# Nanobody variants against a halobacterial aldo/keto reductase

The target was an aldo/keto reductase from Halobacteria, related to diketogulonate reductase.

Target sequence (possibly a single domain): MTELPPVGIGTWENTDPEACANAVQTALEMGYRHVDTADIYGNEEHVGAGIARADVDREAFVLASKAHTQATGLTYDAVIETAEQSLDRLGVDALDLFYVHWPTGEYDAEETLPAFDELVADGLIREVGVSNFTPELVEEAMDVLDAPLFANQVEMHPLLQQAELVAHAQAHDYYLVAYSPLARGDVFEVPELNEIADKHGVSEAQVSLAWLRSKDNVVAIPKATSRAHIEDNYASLDLELDEEDIATIDGIEREDRHLDFDTAPWN

Starting nanobody, numbered sequentially rather than by an antibody scheme: EVQLVESGGGLVQPGRSLTLSCAASGSNFINKRFGWYRQAPGKQRELVAAILFGLTSYADSVKGRFTISRDNAKNSIYLQMNSLRPEDTALYYCARLVDGYDREDYWGQGTQVTVSS

Backbone model:
């Protein structure tokens, strides 16, 4: 099984050619080994430029992309076409991880997922993921796929702790990949995180990322464009939260889901 | 620089409709999350509707009455408000919602909607 580095760089909303390429190059040269994009982000060419500039071998890191129903689509043929187009835009021969982005619209497990198995068989993708799936949808996907389900990417942070999915991921041996792990910046206004950050002399961003890493099978993909923020997120790997810190964050009961669309599978 | 300019507000009778528009300029529009918020006098600003990649969400108080949409060619976001009620009276804001390290949402100036008989 491919090991998924616990902190990756997310690229959502980073669509300026030079800013995106520079962020990816900076992250890889700093030590990041997990890069996340998607067909619908409109930035795969720029991510690819950053990869090409970086003094890091292609084989040294995990490159992930996604197929979205609102882009090329999620029919069998559309998934194949998406993967080929993503490889071309990124300038690589294969993806390490390829996701179903949302289980909405054209998504149909019996139609969509066999295309992922074909891409694995053809060597165009290495690992299959899903995103924004409930435990029930993950189990359905596992039943349909020939390939192992490698990851489920969901919104996850101290204000949306995903306890059910964490337990499910641990029981079924897949990665839970946290997007928006800084809660769109809300982590800086959470009193419990302020206290822990002060205690350790670090940012609330590092506290959030270290808390996520404390959960078995959980990894995070924070987005950042400036070198300072890319460095700060990476520095979270050196932070060790103690049992009291983790219990304090676990005890936060208030929830705030940022991406909560009416058609989402949990509604 | 990102600029958001709302229009279409006004005074209307209960049960009538209005369409709010938001023109976005100075930024890449495609693949960005937008929302409509409202703030009644003495109340906190609340999210009314949001849109990303064609996916939409609505506050419970407006479901079935309001529709958010976008026109990528015109860099514009719309809010169709049907069956308006006096409690919909508020200053309505368009916002571009940003994910990331620092919260740096972009806001318009607001357009007033007043629903009274």
């Amino acid at each position: 099984m491919t090991e998924l580095p616990p902190v990756g760089i997310g690229t959502w909303e980073n669509t300026d050619p030079e800013a995106c390429a520079n962020a990816v190059q900076t992250a890889l040269e700093m030590g990041y080994r997990h890069v996340d994009t998607a067909d619908i982000y409109g930035n795969e060419e720029h991510v690819g430029a950053g990869i090409a500039r970086a003094d890091v071998d292609r084989e040294a890191f995990v490159l992930a992309s996604k197929a979205h129903t609102q882009a090329t689509g999620l029919t069998y043929d559309a998934v194949i076409e998406t993967a080929e187009q993503s490889l071309d835009r990124l300038g690589v021969d294969a993806l390490d991880l390829f996701y179903v982005h949302w289980p909405t619209g054209e998504y149909d497990a019996e139609e969509t997922l066999p295309a992922f198995d074909e891409l694995v068989a053809d060597g165009l993708i290495r690992e299959v993921g899903v995103s924004n799936f409930t435990p029930e949808l993950v189990e359905e996907a596992m039943d349909v796929l020939d390939a192992p389900l490698f990851a489920n990417q969901v919104e996850m942070h101290p204000l949306l702790q995903q306890a059910e999915l964490v337990a499910h991921a641990q029981a079924h041996d897949y990665y839970l990949v946290a997007y928006s792990p800084l809660a769109r910046g809300d982590v800086f206004e959470v009193p419990e995180l302020n206290e822990i950050a002060d205690k350790h002399g670090v940012s609330e961003a590092q506290v959030s990322l270290a808390w996520l890493r404390s959960k078995d099978n959980v990894v995070a993909i924070p987005k950042a464009t400036s070198r300072a923020h890319i460095e700060d997120n990476y520095a979270s790997l050196d932070l060790e939260l103690d049992e009291e810190d983790i219990a304090t964050i676990d005890g936060i009961e208030r929830e705030d889901r940022h991406l909560d669309f009416d058609t989402a599978p949990w509604n | 620089e990102v600029q958001l300019v709302e229009s279409g507000g006004g005074l209307v009778q209960p049960g009538r409709s209005l369409t709010l528009s938001c023109a976005a300029s100075g930024s890449n529009f495609i693949n960005k999350r937008f929302g409509w918020y409202r703030q009644a006098p003495g109340k906190q600003r609340e999210l009314v509707a949001a849109i990303l990649f064609g996916l939409t969400s609505y506050a419970d108080s407006v479901k079935g009455r309001f529709t958010i949409s976008r026109d990528n060619a015109k860099n514009s976001i719309y809010l169709q408000m049907n069956s308006l009620r006096p409690e919909d009276t508020a200053l309505y804001y368009c916002a571009r919602l940003v994910d990331g390290y620092d919260r740096e949402d972009y806001w318009g100036q607001g357009t007033q909607v007043t629903v009274s008989s």

All structures, and every verdict on how a mutation affected binding, came from computation rather than measurement.

## 1. L to M at position 55

Mutation of L to M at position 55, in CDR2 of the starting nanobody, increased predicted affinity. Methionine lay against target W102 and F261, as leucine had, and its longer, unbranched side chain may have fitted these aromatic rings more easily. In CDR3, binder R103 also gained a hydrogen bond to the backbone of target R184. This variant became the template for subsequent mutations.

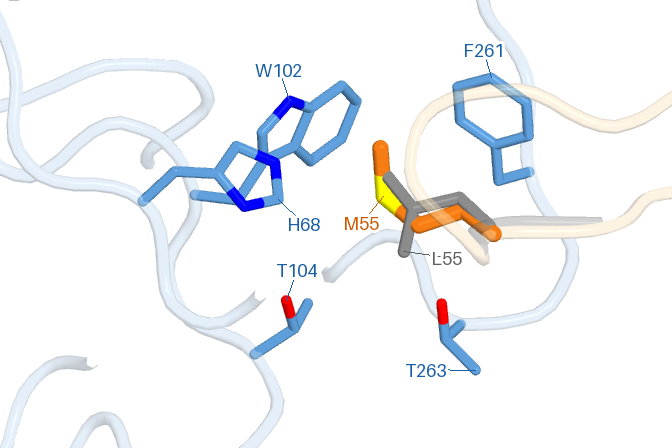
L to M at position 55, with the old side chain in gray, the new one in orange, and target H68, W102, T104, F261 and T263 in blue. In every panel, a dashed line is a polar contact in that particular model; the text follows the consensus of the predictions, so the two can differ.

## 2. L to N at position 52 and Y to R at position 58

A CDR2 variant combining L to N at position 52 with Y to R at position 58 greatly underperformed the template in silico. Binder L52 had rested on target W12 and F261, whereas Y58 had only grazed target D262. The variant could not be placed reliably on the target, so its contacts were unknown. A polar amide would be a poor substitute for leucine against aromatic rings, although the effects of the two mutations were not separated. Neither was kept.

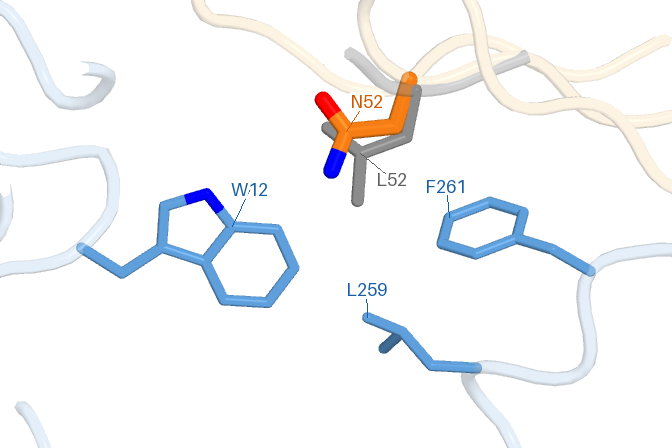
L to N at position 52, with target W12, L259 and F261.

## 3. Y to H at position 58

Changing Y to H at position 58 was predicted to improve binding. Where tyrosine had scarcely reached target D262, histidine hydrogen-bonded to it through both backbone and side chain. The smaller ring probably placed a donor at a better distance from this acidic loop residue. Binder N31 lost its hydrogen bond to the backbone of target I40, apparently a tolerable cost. H58 joined M55 in the template.

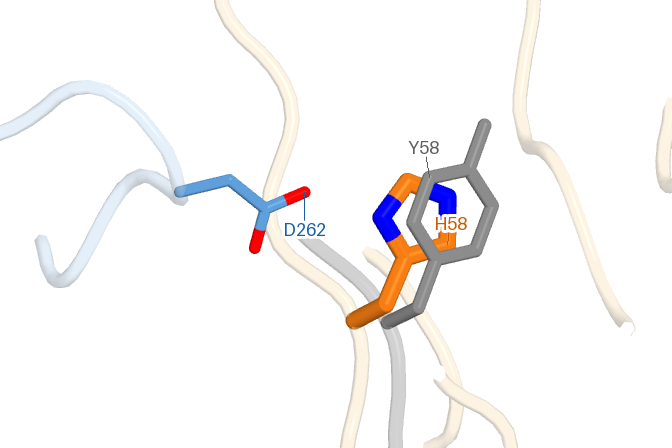
Y to H at position 58, with target D262.

## 4. D to Y at position 105

Predicted affinity decreased on mutation of D to Y at position 105, in CDR3. The aspartate had formed a salt bridge with target R184, while the neutral tyrosine found no stable partner. Hydrogen bonds from binder K32 and R103 to the backbones of target E13 and R184, respectively, also disappeared. The result suggested that R184 favored a nearby negative charge, and the template retained D105.

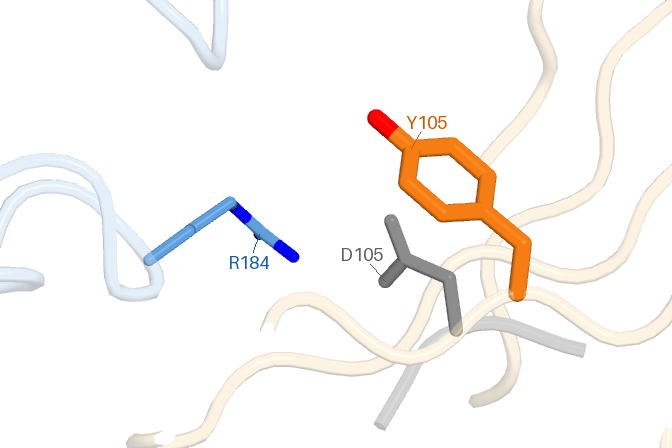
D to Y at position 105, with target R184.

## 5. D to V at position 99 and D to W at position 105

Together, D to V at position 99 and D to W at position 105 were predicted to impair binding severely. In CDR3, D99 had nestled against target W12, S180 and R184, hydrogen-bonding to S180 and, through its backbone, to E13 and K223. Valine, whose side chain cannot form hydrogen bonds, preserved only the R184 packing and the backbone bond to K223.

Binder W105 made no lasting contact in place of the salt bridge, and binder V98 lost its backbone bond to target R184. A new salt bridge from binder R96 to target E13 evidently did not compensate. Removing both acids near R184 plausibly explained the size of the decrease, and the variant was dropped.

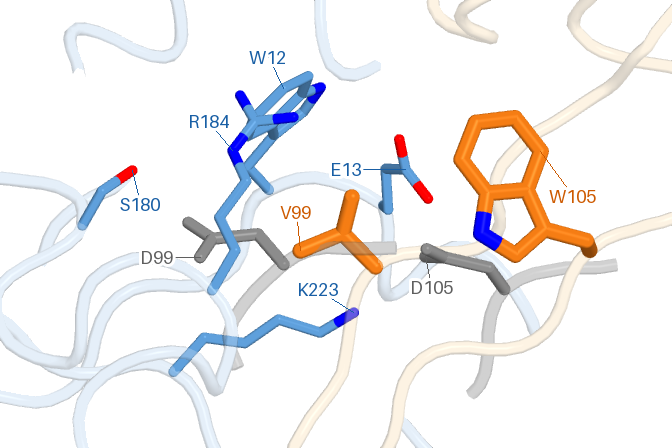
D to V at position 99 and D to W at position 105, with target W12, E13, S180, R184 and K223.

## 6. D to K at position 99

The charge reversal D to K at position 99 lowered predicted affinity. Lysine formed a salt bridge with target D186 and a backbone hydrogen bond to R184, but gave up the aspartate's contacts with target W12, E13, S180 and K223. Its neighbors were disturbed too: binder V98 and G100 lost backbone bonds to target R184 and G185, and binder Y101 no longer packed against target D232. The short acidic side chain thus appeared to seat CDR3 in a way that the new ion pair could not replace. D99 stayed.

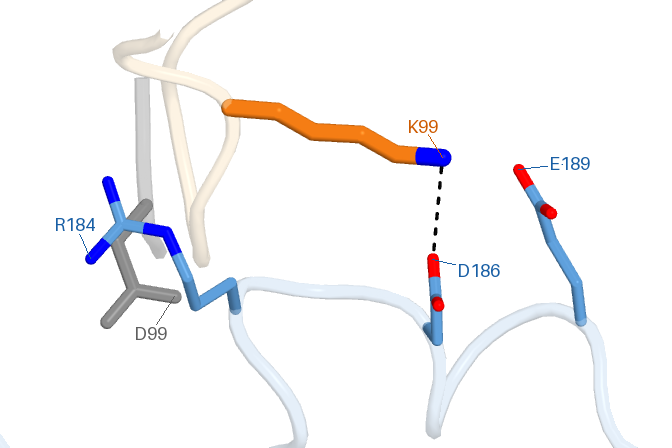
D to K at position 99, with the old binder superimposed on the new pose and target R184, D186 and E189 shown.

## 7. S to T at position 57 and H to N at position 58

The variant carrying S to T at position 57 and H to N at position 58 underperformed in silico. Threonine kept the serine's contact with target F261, added packing against D260, and hydrogen-bonded to D262 and the D260 backbone. Asparagine, however, lost the histidine's hydrogen bonds to target D262, and binder F53 lost its packing against target W12 and Y41. These losses may have outweighed the gains, although neither mutation was tested alone. The template was unchanged.

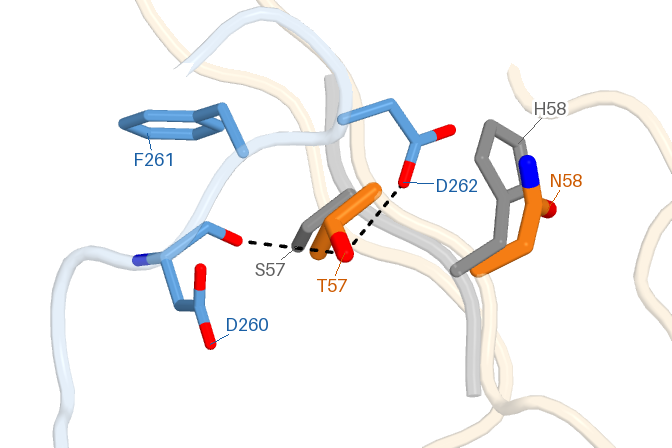
S to T at position 57 and H to N at position 58, with target D260, F261 and D262.

## 8. K to V at position 32 and S to T at position 57

Pairing K to V at position 32, in CDR1, with S to T at position 57 was predicted to impair binding. Lysine had donated hydrogen bonds to target T15 and the E13 backbone, whereas valine merely leaned on E13. Threonine again packed against target D260 and F261 and bonded to the D260 backbone, and binder M55 reached target H68. Loss of the lysine's polar contacts was a plausible cause, but threonine, present in both this variant and the previous one, could also have contributed. Both mutations were set aside.

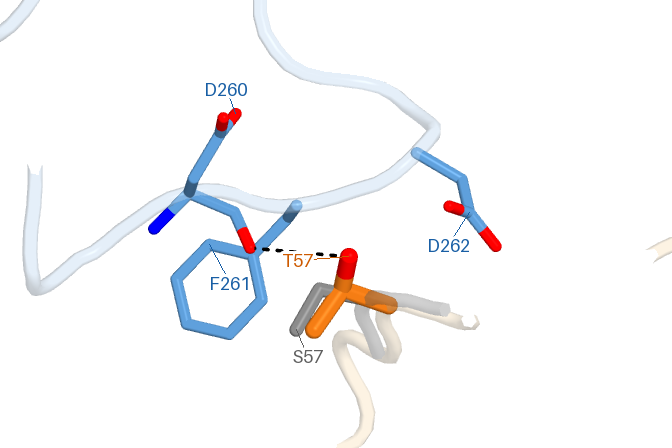
S to T at position 57, with target D260, F261 and D262.

## 9. G to A at position 54 and M to I at position 55

With G to A at position 54 and M to I at position 55, predicted affinity fell sharply. Binder G54 had lightly touched target Q70, and M55 had lain against target W102 and F261. No dependable model of the new complex emerged, so contacts could not explain the result. Glycine permits backbone angles that alanine disfavors, and isoleucine branches close to the main chain, so either mutation might have distorted the CDR2 turn. The template kept G54 and M55.

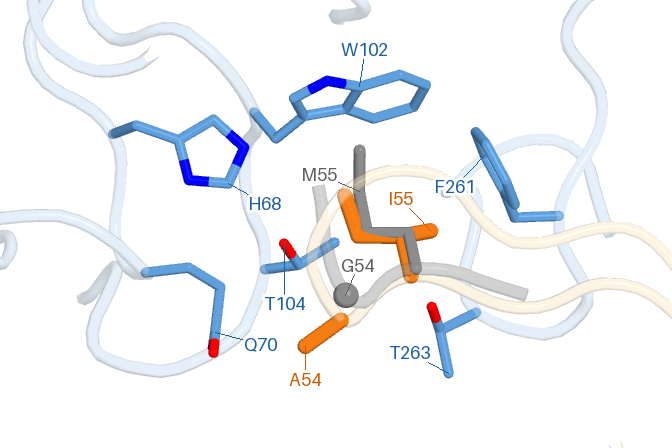
G to A at position 54 and M to I at position 55, with target H68, Q70, W102, T104, F261 and T263.

## 10. S to N at position 57 and Y to Q at position 101

Introducing S to N at position 57 and Y to Q at position 101 decreased predicted affinity. In CDR3, Y101 had sat among target L182, F188, A205, H229 and D232, with a hydrogen bond to D232. Glutamine retained most of this packing and bonded to target N233, but lost contact with D232. Binder N57 touched target D260 as well as F261. A flexible amide probably filled the pocket less well than the tyrosine ring, though a cost at position 57 could not be excluded. The variant was not carried forward.

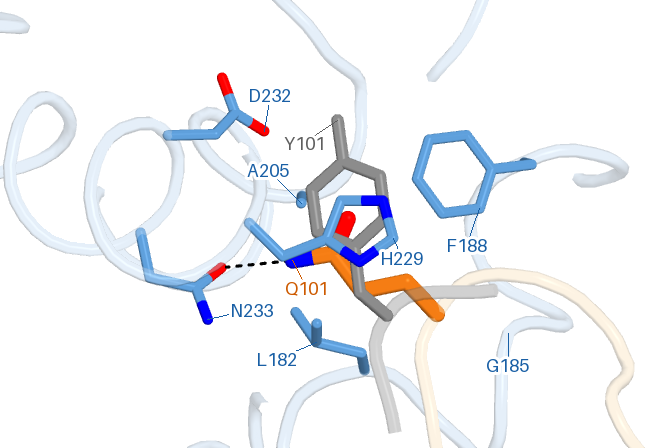
Y to Q at position 101, with target L182, G185, F188, A205, H229, D232 and N233.

## 11. L to I at position 52

The mutation L to I at position 52 was predicted to weaken binding. In the current template, leucine contacted target W12, L259 and F261, while isoleucine reached only W12 and F261. Because the two side chains are equal in size and similarly nonpolar, the site seemed sensitive to where the chain branched. L52 was retained.

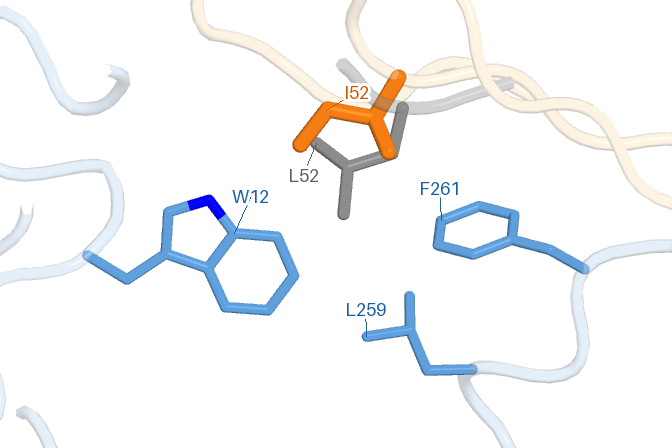
L to I at position 52, with target W12, L259 and F261.

## 12. L to F at position 97

A variant with L to F at position 97, in CDR3, underperformed the template in silico. Leucine had made only glancing contact with target E13 and R184. Phenylalanine packed against R184, and binder R103 gained contact with target G185. These added contacts did not explain the decrease, and the mutation was discarded.

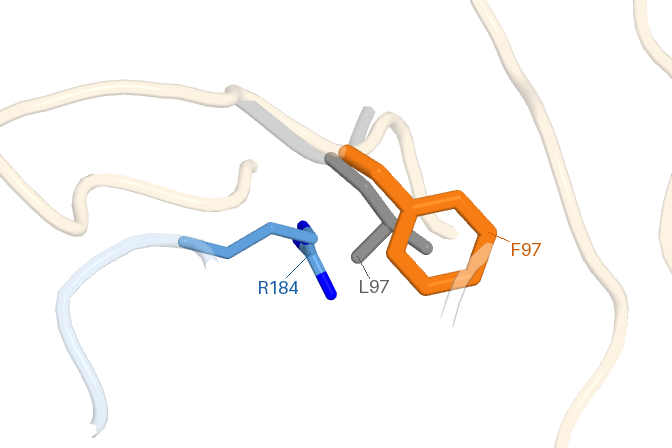
L to F at position 97, with target R184.

## 13. R to Y at position 103

Mutating R to Y at position 103 left predicted affinity essentially unchanged. Arginine had formed a salt bridge with target D186 and a hydrogen bond to the R184 backbone, but had also sat near the positive charge of R184. Tyrosine only brushed target E13, N14, K223 and T225. Binder D102 gained a hydrogen bond to the backbone of target T225, while binder G100 lost its bond to target G185. Relief of charge repulsion may have roughly offset the lost interactions. The template kept R103.

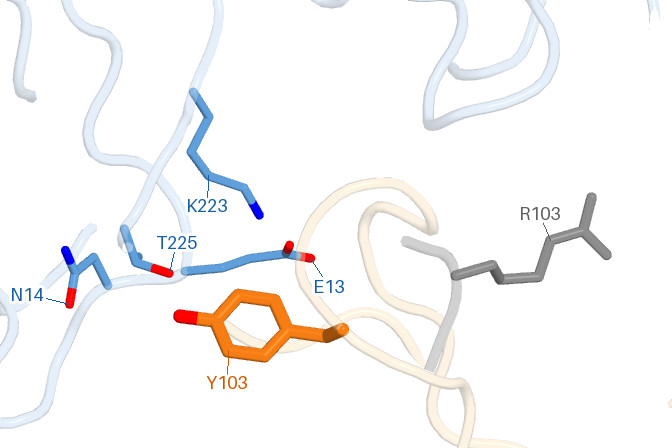
R to Y at position 103, with the old binder superimposed on the new pose and target E13, N14, K223 and T225 shown.

## 14. N to M at position 28 and R to E at position 33

The CDR1 variant with N to M at position 28 and R to E at position 33 outperformed the template in silico. Binder R33 had contacted target L259 and the H258 backbone, but had placed a positive charge beside target R184. Glutamate instead formed a salt bridge with R184, while binder D105 lost its own bridge and binder V98 its backbone bond to that residue. The charge of binder R103 no longer lay close to R184. Methionine kept the asparagine's packing against target T15 and extended it to G42. Turning repulsion into attraction was a likely contributor, but the two effects were not isolated. Both mutations entered the template.

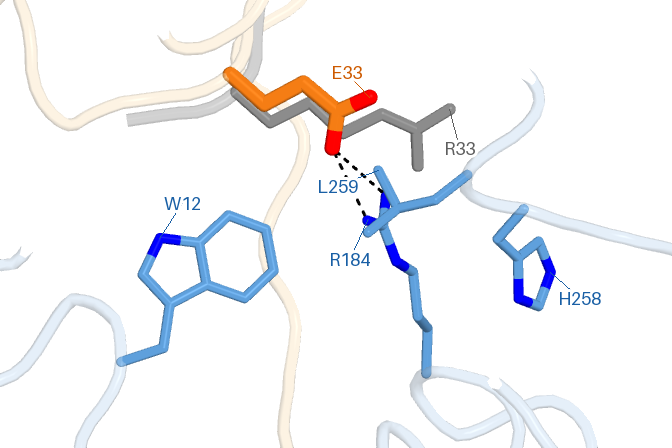
R to E at position 33, with target W12, R184, H258 and L259.

## 15. F to S at position 29 and D to Q at position 102

Predicted affinity rose with F to S at position 29 and D to Q at position 102. Neither residue at position 29 engaged the target consistently, and glutamine, like aspartate, only skimmed target R184, G185 and H229. Elsewhere, binder I30 gained packing against target I40, R96 a salt bridge with target E13, and R103 a main-chain hydrogen bond with target R184. Binder M28 lost contact with target T15, and K32 its bond to the target E13 backbone. The benefit may therefore have been indirect, through the conformations of CDR1 and CDR3, and could not be assigned to either mutation. Both were kept.

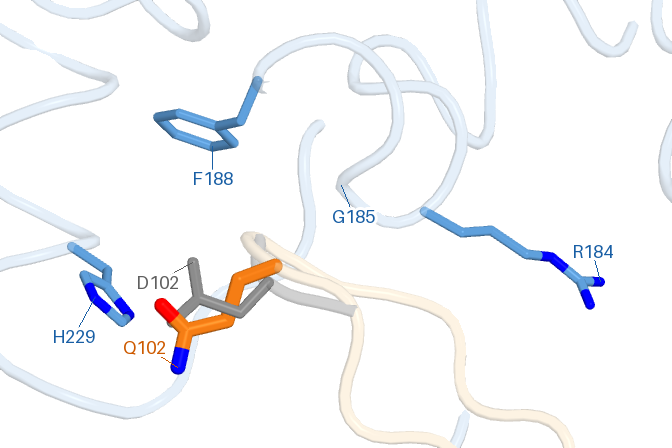
D to Q at position 102, with target R184, G185, F188 and H229.

## Best design and features favored by the predictions

Variant 15 ranked highest and far outperformed the starting nanobody in silico. It differed from the start in carrying M28, S29, E33, M55, H58 and Q102.

Final sequence: EVQLVESGGGLVQPGRSLTLSCAASGSMSINKEFGWYRQAPGKQRELVAAILFGMTSHADSVKGRFTISRDNAKNSIYLQMNSLRPEDTALYYCARLVDGYQREDYWGQGTQVTVSS

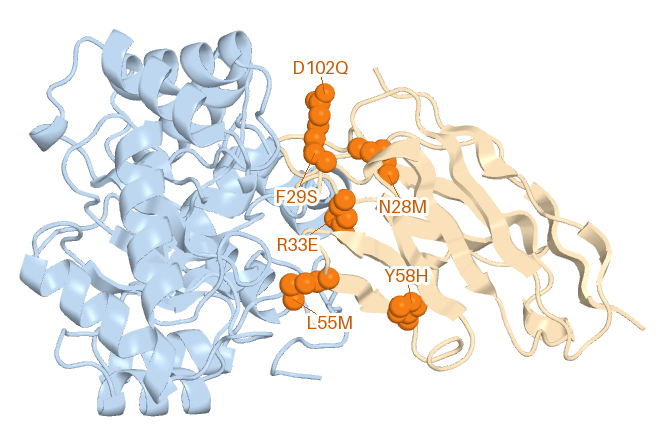
The final complex, with the target in pale blue, the binder in pale orange, and side chains that differ from the start as orange spheres.

In CDR2, the predictions favored a closely fitted nonpolar surface, with L52, F53 and M55 covering target W12, Y41, W102 and F261. Beside it, they favored hydrogen bonds to target D262 from H58 and the T56 backbone. In CDR3, they favored a short acid at position 99, bonded to target S180, and a tyrosine at position 101 that filled the pocket around target F188 and reached D232. Target R184 was best met by an acidic partner, supplied from binder position 105 or, in the best design, position 33. Position 103 tolerated either arginine or tyrosine.

The predictions argued against leaving target R184 without an acidic partner, and against isoleucine at binder position 52, phenylalanine at 97 and lysine at 99. On the weaker evidence of paired mutations, they also disfavored a polar residue at 52, alanine at 54 with isoleucine at 55, and the tested replacements of binder K32, S57 and Y101. Additional contacts alone were an unreliable guide to predicted affinity.